Target, Endonuclease I: MIRFRSKSEEIVCDFLKESGIPIRYEESKVDYVWKEYKTYTPDFLLPNGIILEVKGRFVLEDRKKHLFIQEQKKDLDIRFVFDNPNSKLYKNGKMTYAKWCEKHDIPWTSYHNIPLEWLI

Starting binder, a 69-residue minibinder: VNSYEIADNMVDSFLTAYMFGVADNPKLGEEEKTRLINVFTEKDVDEMIGVVGKALKKIFEAKGIKVNN

This is the structural model for those sequences.
């Protein structure tokens, strides 16, 4: 038994039946693509092209975002500047912000130890 | 051996592979990809580390591997 989503669909169905048209209501599927494009706004873009990204909290959403950026924009030089690089990501774990960056080949420092070589 | 340190590293690798596995799946629509990429909260990930770390500890101890958590 066909259950229509609206009265209008029911009326159209009756018209099609009266016109001798076989009814195929919601029996097929069509795939389509919907893409979402996101924009990244660097905290600081240095004259030499280095991007400094300052983080107090380094949450899962930030880490996912930057992994996608690293994969898609390999020409960007993004380096993290942490308030506390030894903060742990998770209560049950041992991984710190710094260790996560090292695992994923991302340069990092603390906010009071920015290397002078990064500025030239 | 620290079973939670191993679990932490394993779960991070799993999340990385999961994220790209979802993103690269041609059978998923973009709304589905977004939902699945964001399905895990930080609490969920922390619980996974706890579960895996505990399971590893039990297995290592049963097989005579010293655990120093």
């Amino acid at each position: 038994m066909i259950r229509f989503r609206s009265k209008s669909e029911e009326i159209v169905c009756d018209f099609l039946k009266e016109s001798g048209i076989p009814i195929r209501y919601e029996e097929s599927k069509v795939d389509y693509v919907w893409k979402e494009y996101k924009t990244y706004t660097p905290d600081f873009l240095l004259p030499n092209g280095i991007i400094l990204e300052v983080k107090g909290r380094f949450v899962l959403e930030d880490r996912k975002k930057h992994l996608f950026i690293q994969e898609q924009k390999k020409d960007l030089d993004i380096r993290f500047v942490f308030d506390n690089p030894n903060s742990k990501l998770y209560k049950n774990g041992k991984m710190t912000y710094a260790k996560w960056c090292e695992k994923h080949d991302i340069p990092w420092t603390s906010y009071h130890n920015i290397p002078l070589e990064w500025l030239i | 051996v620290n079973s939670y340190e191993i679990a932490d590293n394993m779960v991070d690798s799993f999340l990385t592979a999961y994220m790209f596995g979802v993103a690269d799946n041609p059978k998923l629509g973009e709304e589905e990809k977004t939902r699945l990429i964001n399905v895990f909260t930080e609490k969920d990930v922390d619980e996974m580390i706890g579960v895996v770390g505990k399971a590893l500890k039990k297995i290592f101890e049963a097989k005579g591997i010293k655990v120093n958590n």

The site combines helices and loops of the target. The binder's first helix runs past the target's Gly93, Lys94, Met95, Trp100, Lys103 and His104, then reaches a patch formed by Lys64, Leu67, Phe68 and Glu71. Its second helix meets the target's Trp34, Lys35, Lys64 and Phe68, and its third lies against Val59, Leu60 and the loop from Tyr90 to Asn92. All structures here are predicted, and every outcome is computed from them rather than measured. Each step places one mutation in the running best, initially the starting binder.

The first step, D12S, gives a large predicted loss. The binder's Asp12, in helix 1, rests against the target's Met95 and Lys103, hydrogen-bonds to Trp100 and His104, and forms a salt bridge with Lys103. With serine, the complex cannot be placed reliably, so no new contacts can be described. Serine may be too short to fill this position.

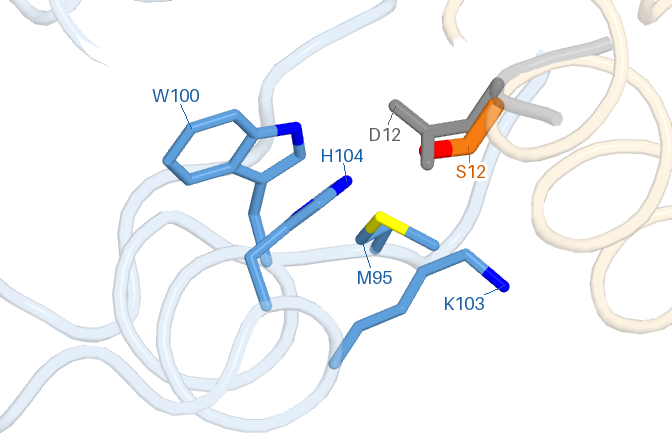
D12S near the target's Met95, Trp100, Lys103 and His104, with the old side chain gray, the new one orange and target residues blue. Each close-up shows one of several predicted models, with close polar atoms joined by dashes; the description keeps to bonds found in a majority of the models.

D12Y, at the same position, is predicted to weaken binding. Again no dependable binding arrangement emerges. A bulky, rigid ring plausibly fits poorly in the space aspartate occupies, and the starting binder remains the running best.

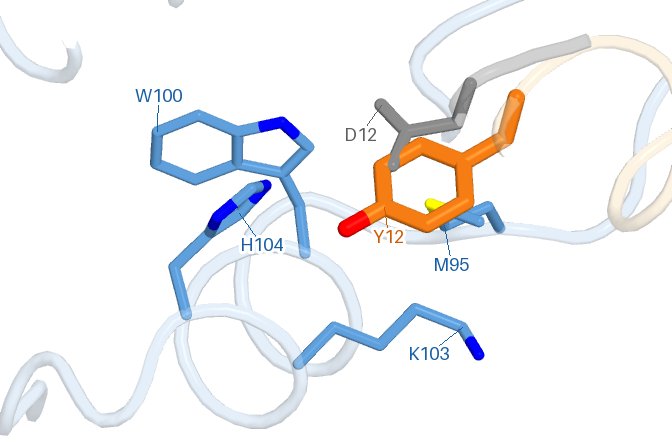
D12Y with the target's Met95, Trp100, Lys103 and His104.

E30P is predicted to be neutral. Glu30, in the binder's second helix, lies against the target's Trp34 and Lys35, whereas proline touches only Trp34. The lost lysine contact has no evident cost here, and the mutation is not kept.

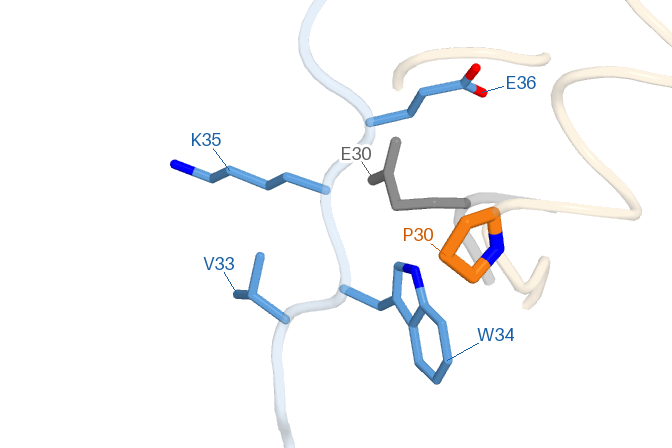
E30P beside the target's Val33, Trp34, Lys35 and Glu36.

With N9D, the design is more likely to bind, by the model. Asn9 in helix 1 hydrogen-bonds to the target's Lys103 through both backbone and side chain. Aspartate keeps the backbone bond and turns the side-chain interaction into a salt bridge. Adding a complementary charge with almost no change of shape probably explains the gain, and N9D enters the running best.

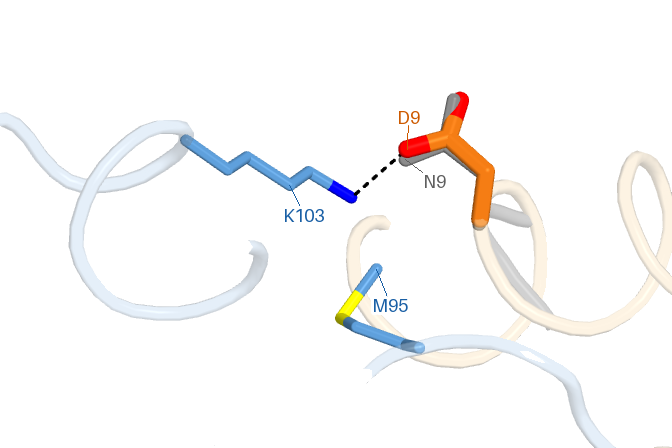
N9D with the target's Met95 and Lys103.

D46S is computed to be unfavorable. Asp46, in the binder's third helix, nestles against the target's Tyr90, Lys91 and Asn92, with hydrogen bonds to the backbone of the latter two and further bonds to Asn92. Serine retains bonds to Asn92 but loses the packing and the bond to Lys91. A new contact between the binder's Ile49 and the target's Gly93 apparently does not compensate, and Asp46 stays.

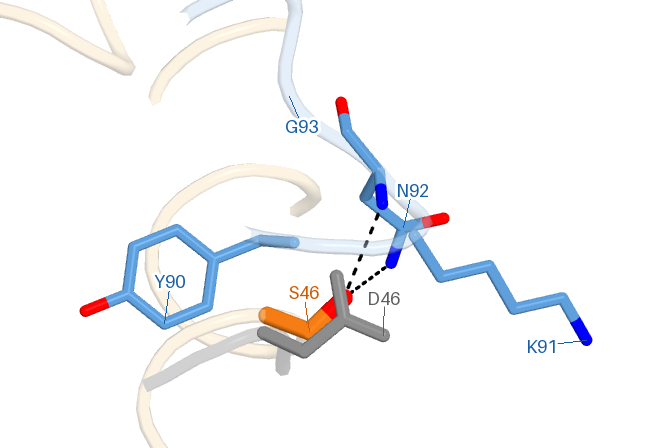
D46S at the target loop of Tyr90, Lys91, Asn92 and Gly93.

D8Y is predicted to be strongly deleterious. The binder's Asp8, in helix 1, sits against the target's Gly93 and Met95 and hydrogen-bonds to the backbone of Lys94 and Met95. The tyrosine variant has no trustworthy modelled position on the target. A compact carboxylate suits backbone amides, and a large ring probably cannot approach them in the same way.

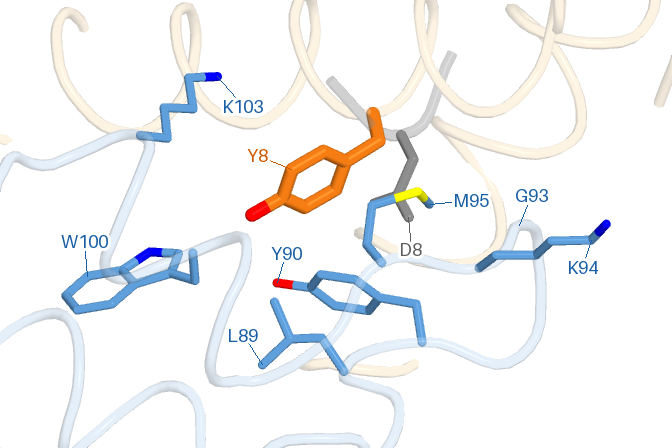
D8Y among target residues including Gly93, Lys94, Met95, Trp100 and Lys103.

The next step, N2D, is predicted to strengthen binding. Asn2, in the loop at the binder's N-terminus, only grazes the target's Lys94, while aspartate packs against it and forms a salt bridge. As at position 9, an amide becomes an acid beside a lysine, and charge pairing is the likely benefit. The running best now carries N2D+N9D.

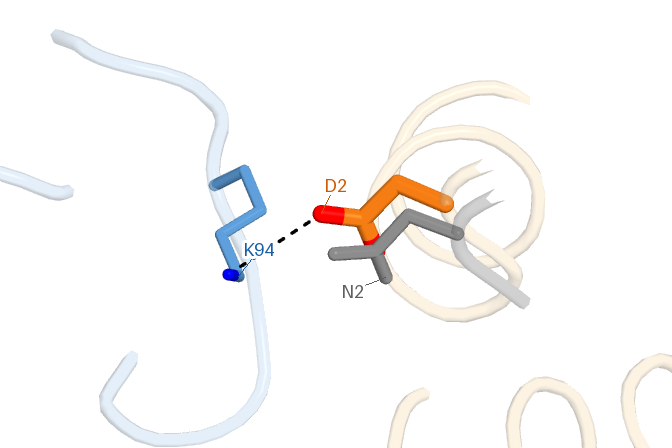
N2D with the target's Lys94.

E30P, tried again on this background, gives a predicted loss and is dropped. Here the binder's Glu30 contacts only the target's Lys35, and proline exchanges that contact for one with Trp34. Proline removes a negative charge near a lysine and can strain a helix, but both were true earlier, so the contacts do not clearly explain the differing outcomes.

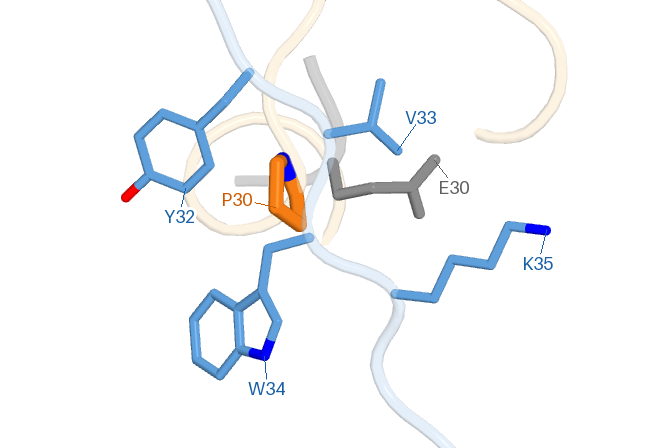
E30P beside the target's Tyr32, Val33, Trp34 and Lys35.

E5D leaves the design less likely to bind, by the model. In helix 1, both glutamate and aspartate lie against the target's Lys94, and the binder's Glu30 picks up a contact with the target's Val33. These contacts do not account for the loss, although the shorter side chain may meet the lysine less well.

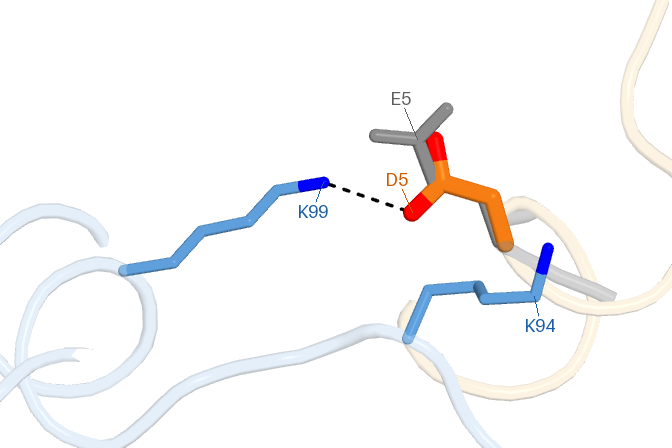
E5D with the target's Lys94 and Lys99.

E5F is also computed to be unfavorable. Phenylalanine keeps the contact with the target's Lys94 and reaches Met95, but the binder's Asp12 loses its own contact with Met95. The two substitutions together suggest that position 5 benefits from both length and negative charge, and Glu5 is retained.

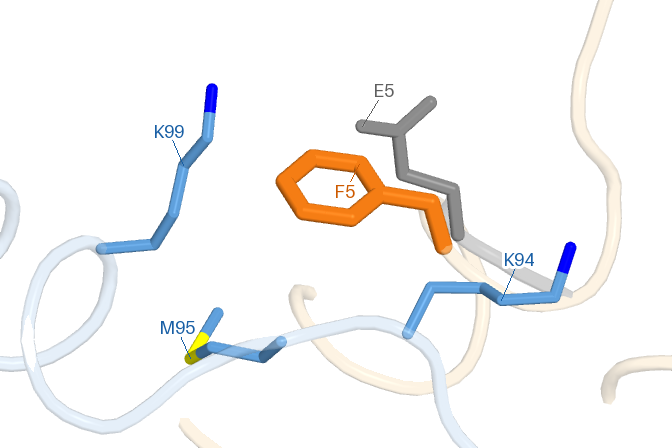
E5F with the target's Lys94, Met95 and Lys99.

V45L is predicted to weaken binding. Val45 in helix 3 rests on the target's Tyr90, and leucine extends to Leu60 as well. The binder's Glu42 gains a salt bridge with the target's Arg63 but loses contact with Val59. The larger side chain may disturb how this helix sits, despite the added contacts, so valine stays.

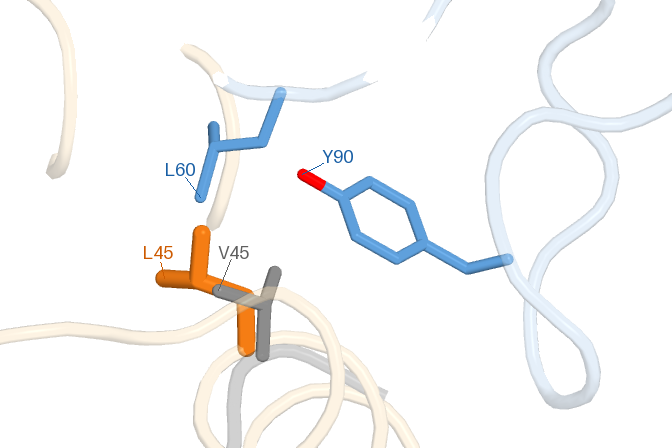
V45L with the target's Leu60 and Tyr90.

D46E produces a large predicted loss. Glutamate still touches the target's Lys91 and Asn92, but it no longer packs on Tyr90, and only the hydrogen bond from its own backbone to Asn92 survives. The charge is unchanged, so the extra methylene probably carries the carboxylate out of register with the loop. Together with D46S, this points to a need for aspartate's particular geometry.

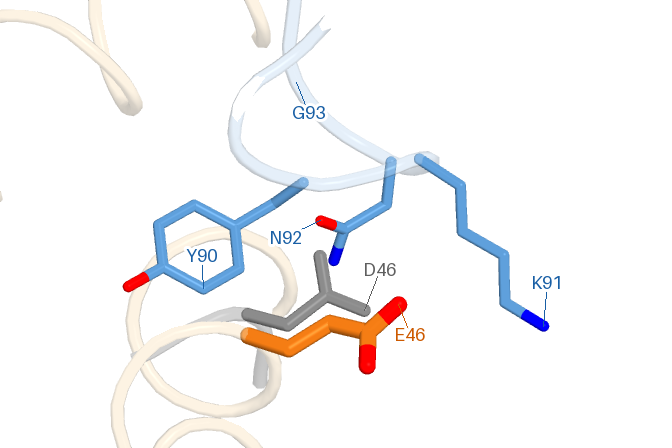
D46E with the target's Tyr90, Lys91, Asn92 and Gly93.

For D12Q, the computed outcome is essentially unchanged, and the mutation is not adopted. Glutamine keeps the packing on the target's Met95 and Lys103 but loses the salt bridge and both hydrogen bonds. Elsewhere, the binder's Thr16 gains a hydrogen bond to the target's His104, and its Glu42 leaves Val59 to pack against and hydrogen-bond to Tyr90. These additions may offset the losses. Alongside serine and tyrosine, tested on the starting binder, this suggests that a medium-sized polar side chain matters more here than charge itself.

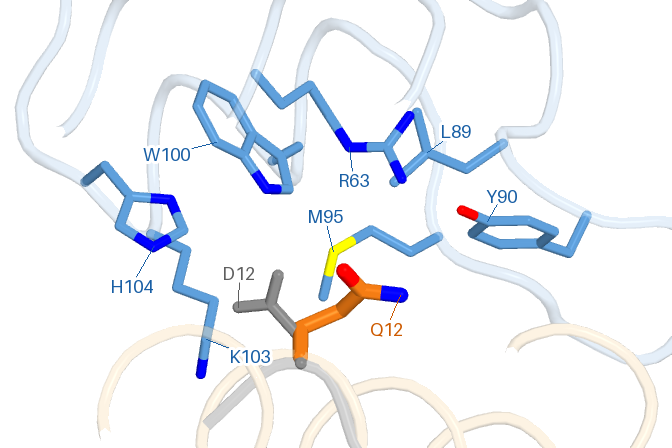
D12Q among target residues including Met95, Trp100, Lys103 and His104.

S13D is computed to be strongly unfavorable. Ser13 in helix 1 hydrogen-bonds to the target's Lys103, and with aspartate no reliable complex is predicted. That lysine already pairs with the binder's Asp9 and Asp12, so a third carboxylate may bring crowding and repulsion among the acids.

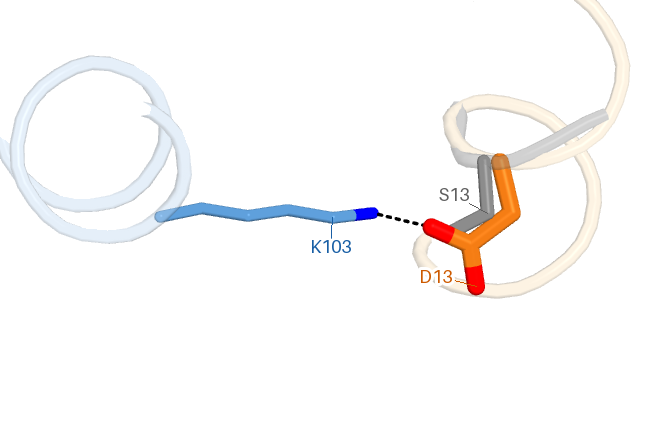
S13D with the target's Lys103.

F40N yields a predicted gain and joins the running best. Position 40 lies in the binder's loop between helices 2 and 3, and both side chains only brush the target's Leu60. The contacts do not explain the result. Asparagine may simply suit the binder's own turn better than a large hydrophobic ring.

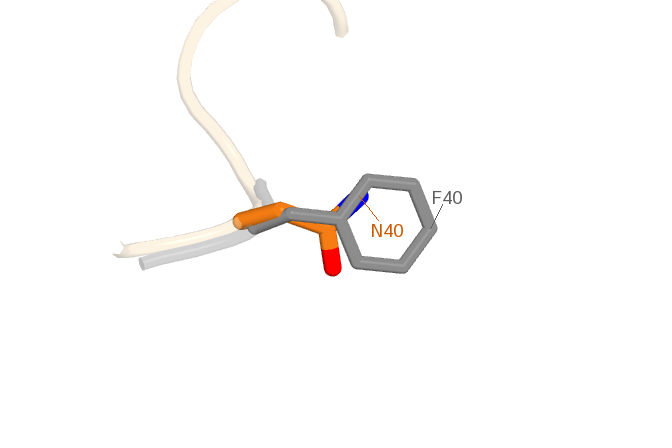
F40N, with no target residue close enough to be drawn.

E31Q makes no appreciable difference to predicted binding. Glu31 in helix 2 hardly reaches the target's Trp34, and glutamine packs against it. The closer contact brings no evident benefit, and glutamate is kept.

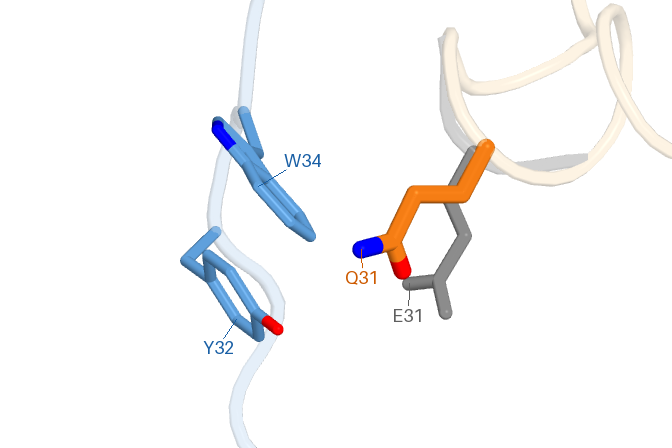
E31Q with the target's Tyr32 and Trp34.

G50P is predicted to be deleterious and is not kept. Gly50 in helix 3 is at the margin of contact with the target's Asn92, and proline packs against that residue. However, the binder's Ile49 shifts from the target's Asn92 to Gly93, its Glu5 loses contact with Lys94, and its Asn38 loses a hydrogen bond to Lys64. Proline lacks the amide hydrogen a helix needs, and the resulting distortion may spread across the interface.

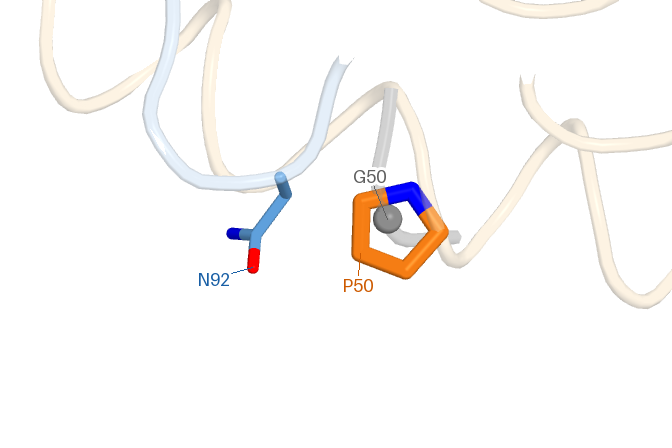
G50P with the target's Asn92.

The best design overall carries N2D+N9D+F40N. It shows a large predicted gain over the starting binder, and its interface is modelled with confidence.

Final binder: VDSYEIADDMVDSFLTAYMFGVADNPKLGEEEKTRLINVNTEKDVDEMIGVVGKALKKIFEAKGIKVNN

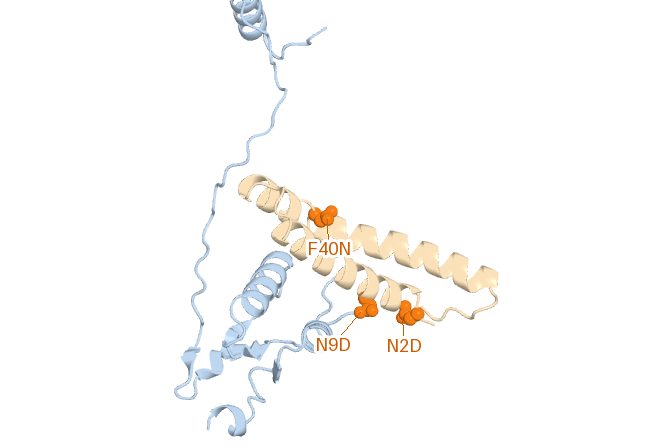
The whole final complex, with the target pale blue, the binder pale orange and the side chains that differ from the start as orange spheres.

The predictions favor a binder that meets the target's Lys94 and Lys103 with well-placed acids: aspartate at binder positions 2 and 9, and glutamate at 5. Aspartate is also preferred at 8 and 46, where it hydrogen-bonds to the backbone of the target's Lys91–Met95 loop. Position 12 suits a medium-sized polar residue, aspartate or glutamine, while serine is favored over aspartate at 13, valine over leucine at 45, and asparagine over phenylalanine at 40.

The binder's Met19, Phe20, Ala23 and Ile37 cover the patch around the target's Leu67 and Phe68, and its Asn38, Glu42 and Ile49 add contacts with Lys64, Leu60 and Tyr90, respectively, although none of these positions was varied. The predictions argue against aromatic rings at binder positions 5, 8 and 12, serine at 12, a shorter or longer side chain at 46, a further acid at 13, and proline at 50 or, less consistently, at 30.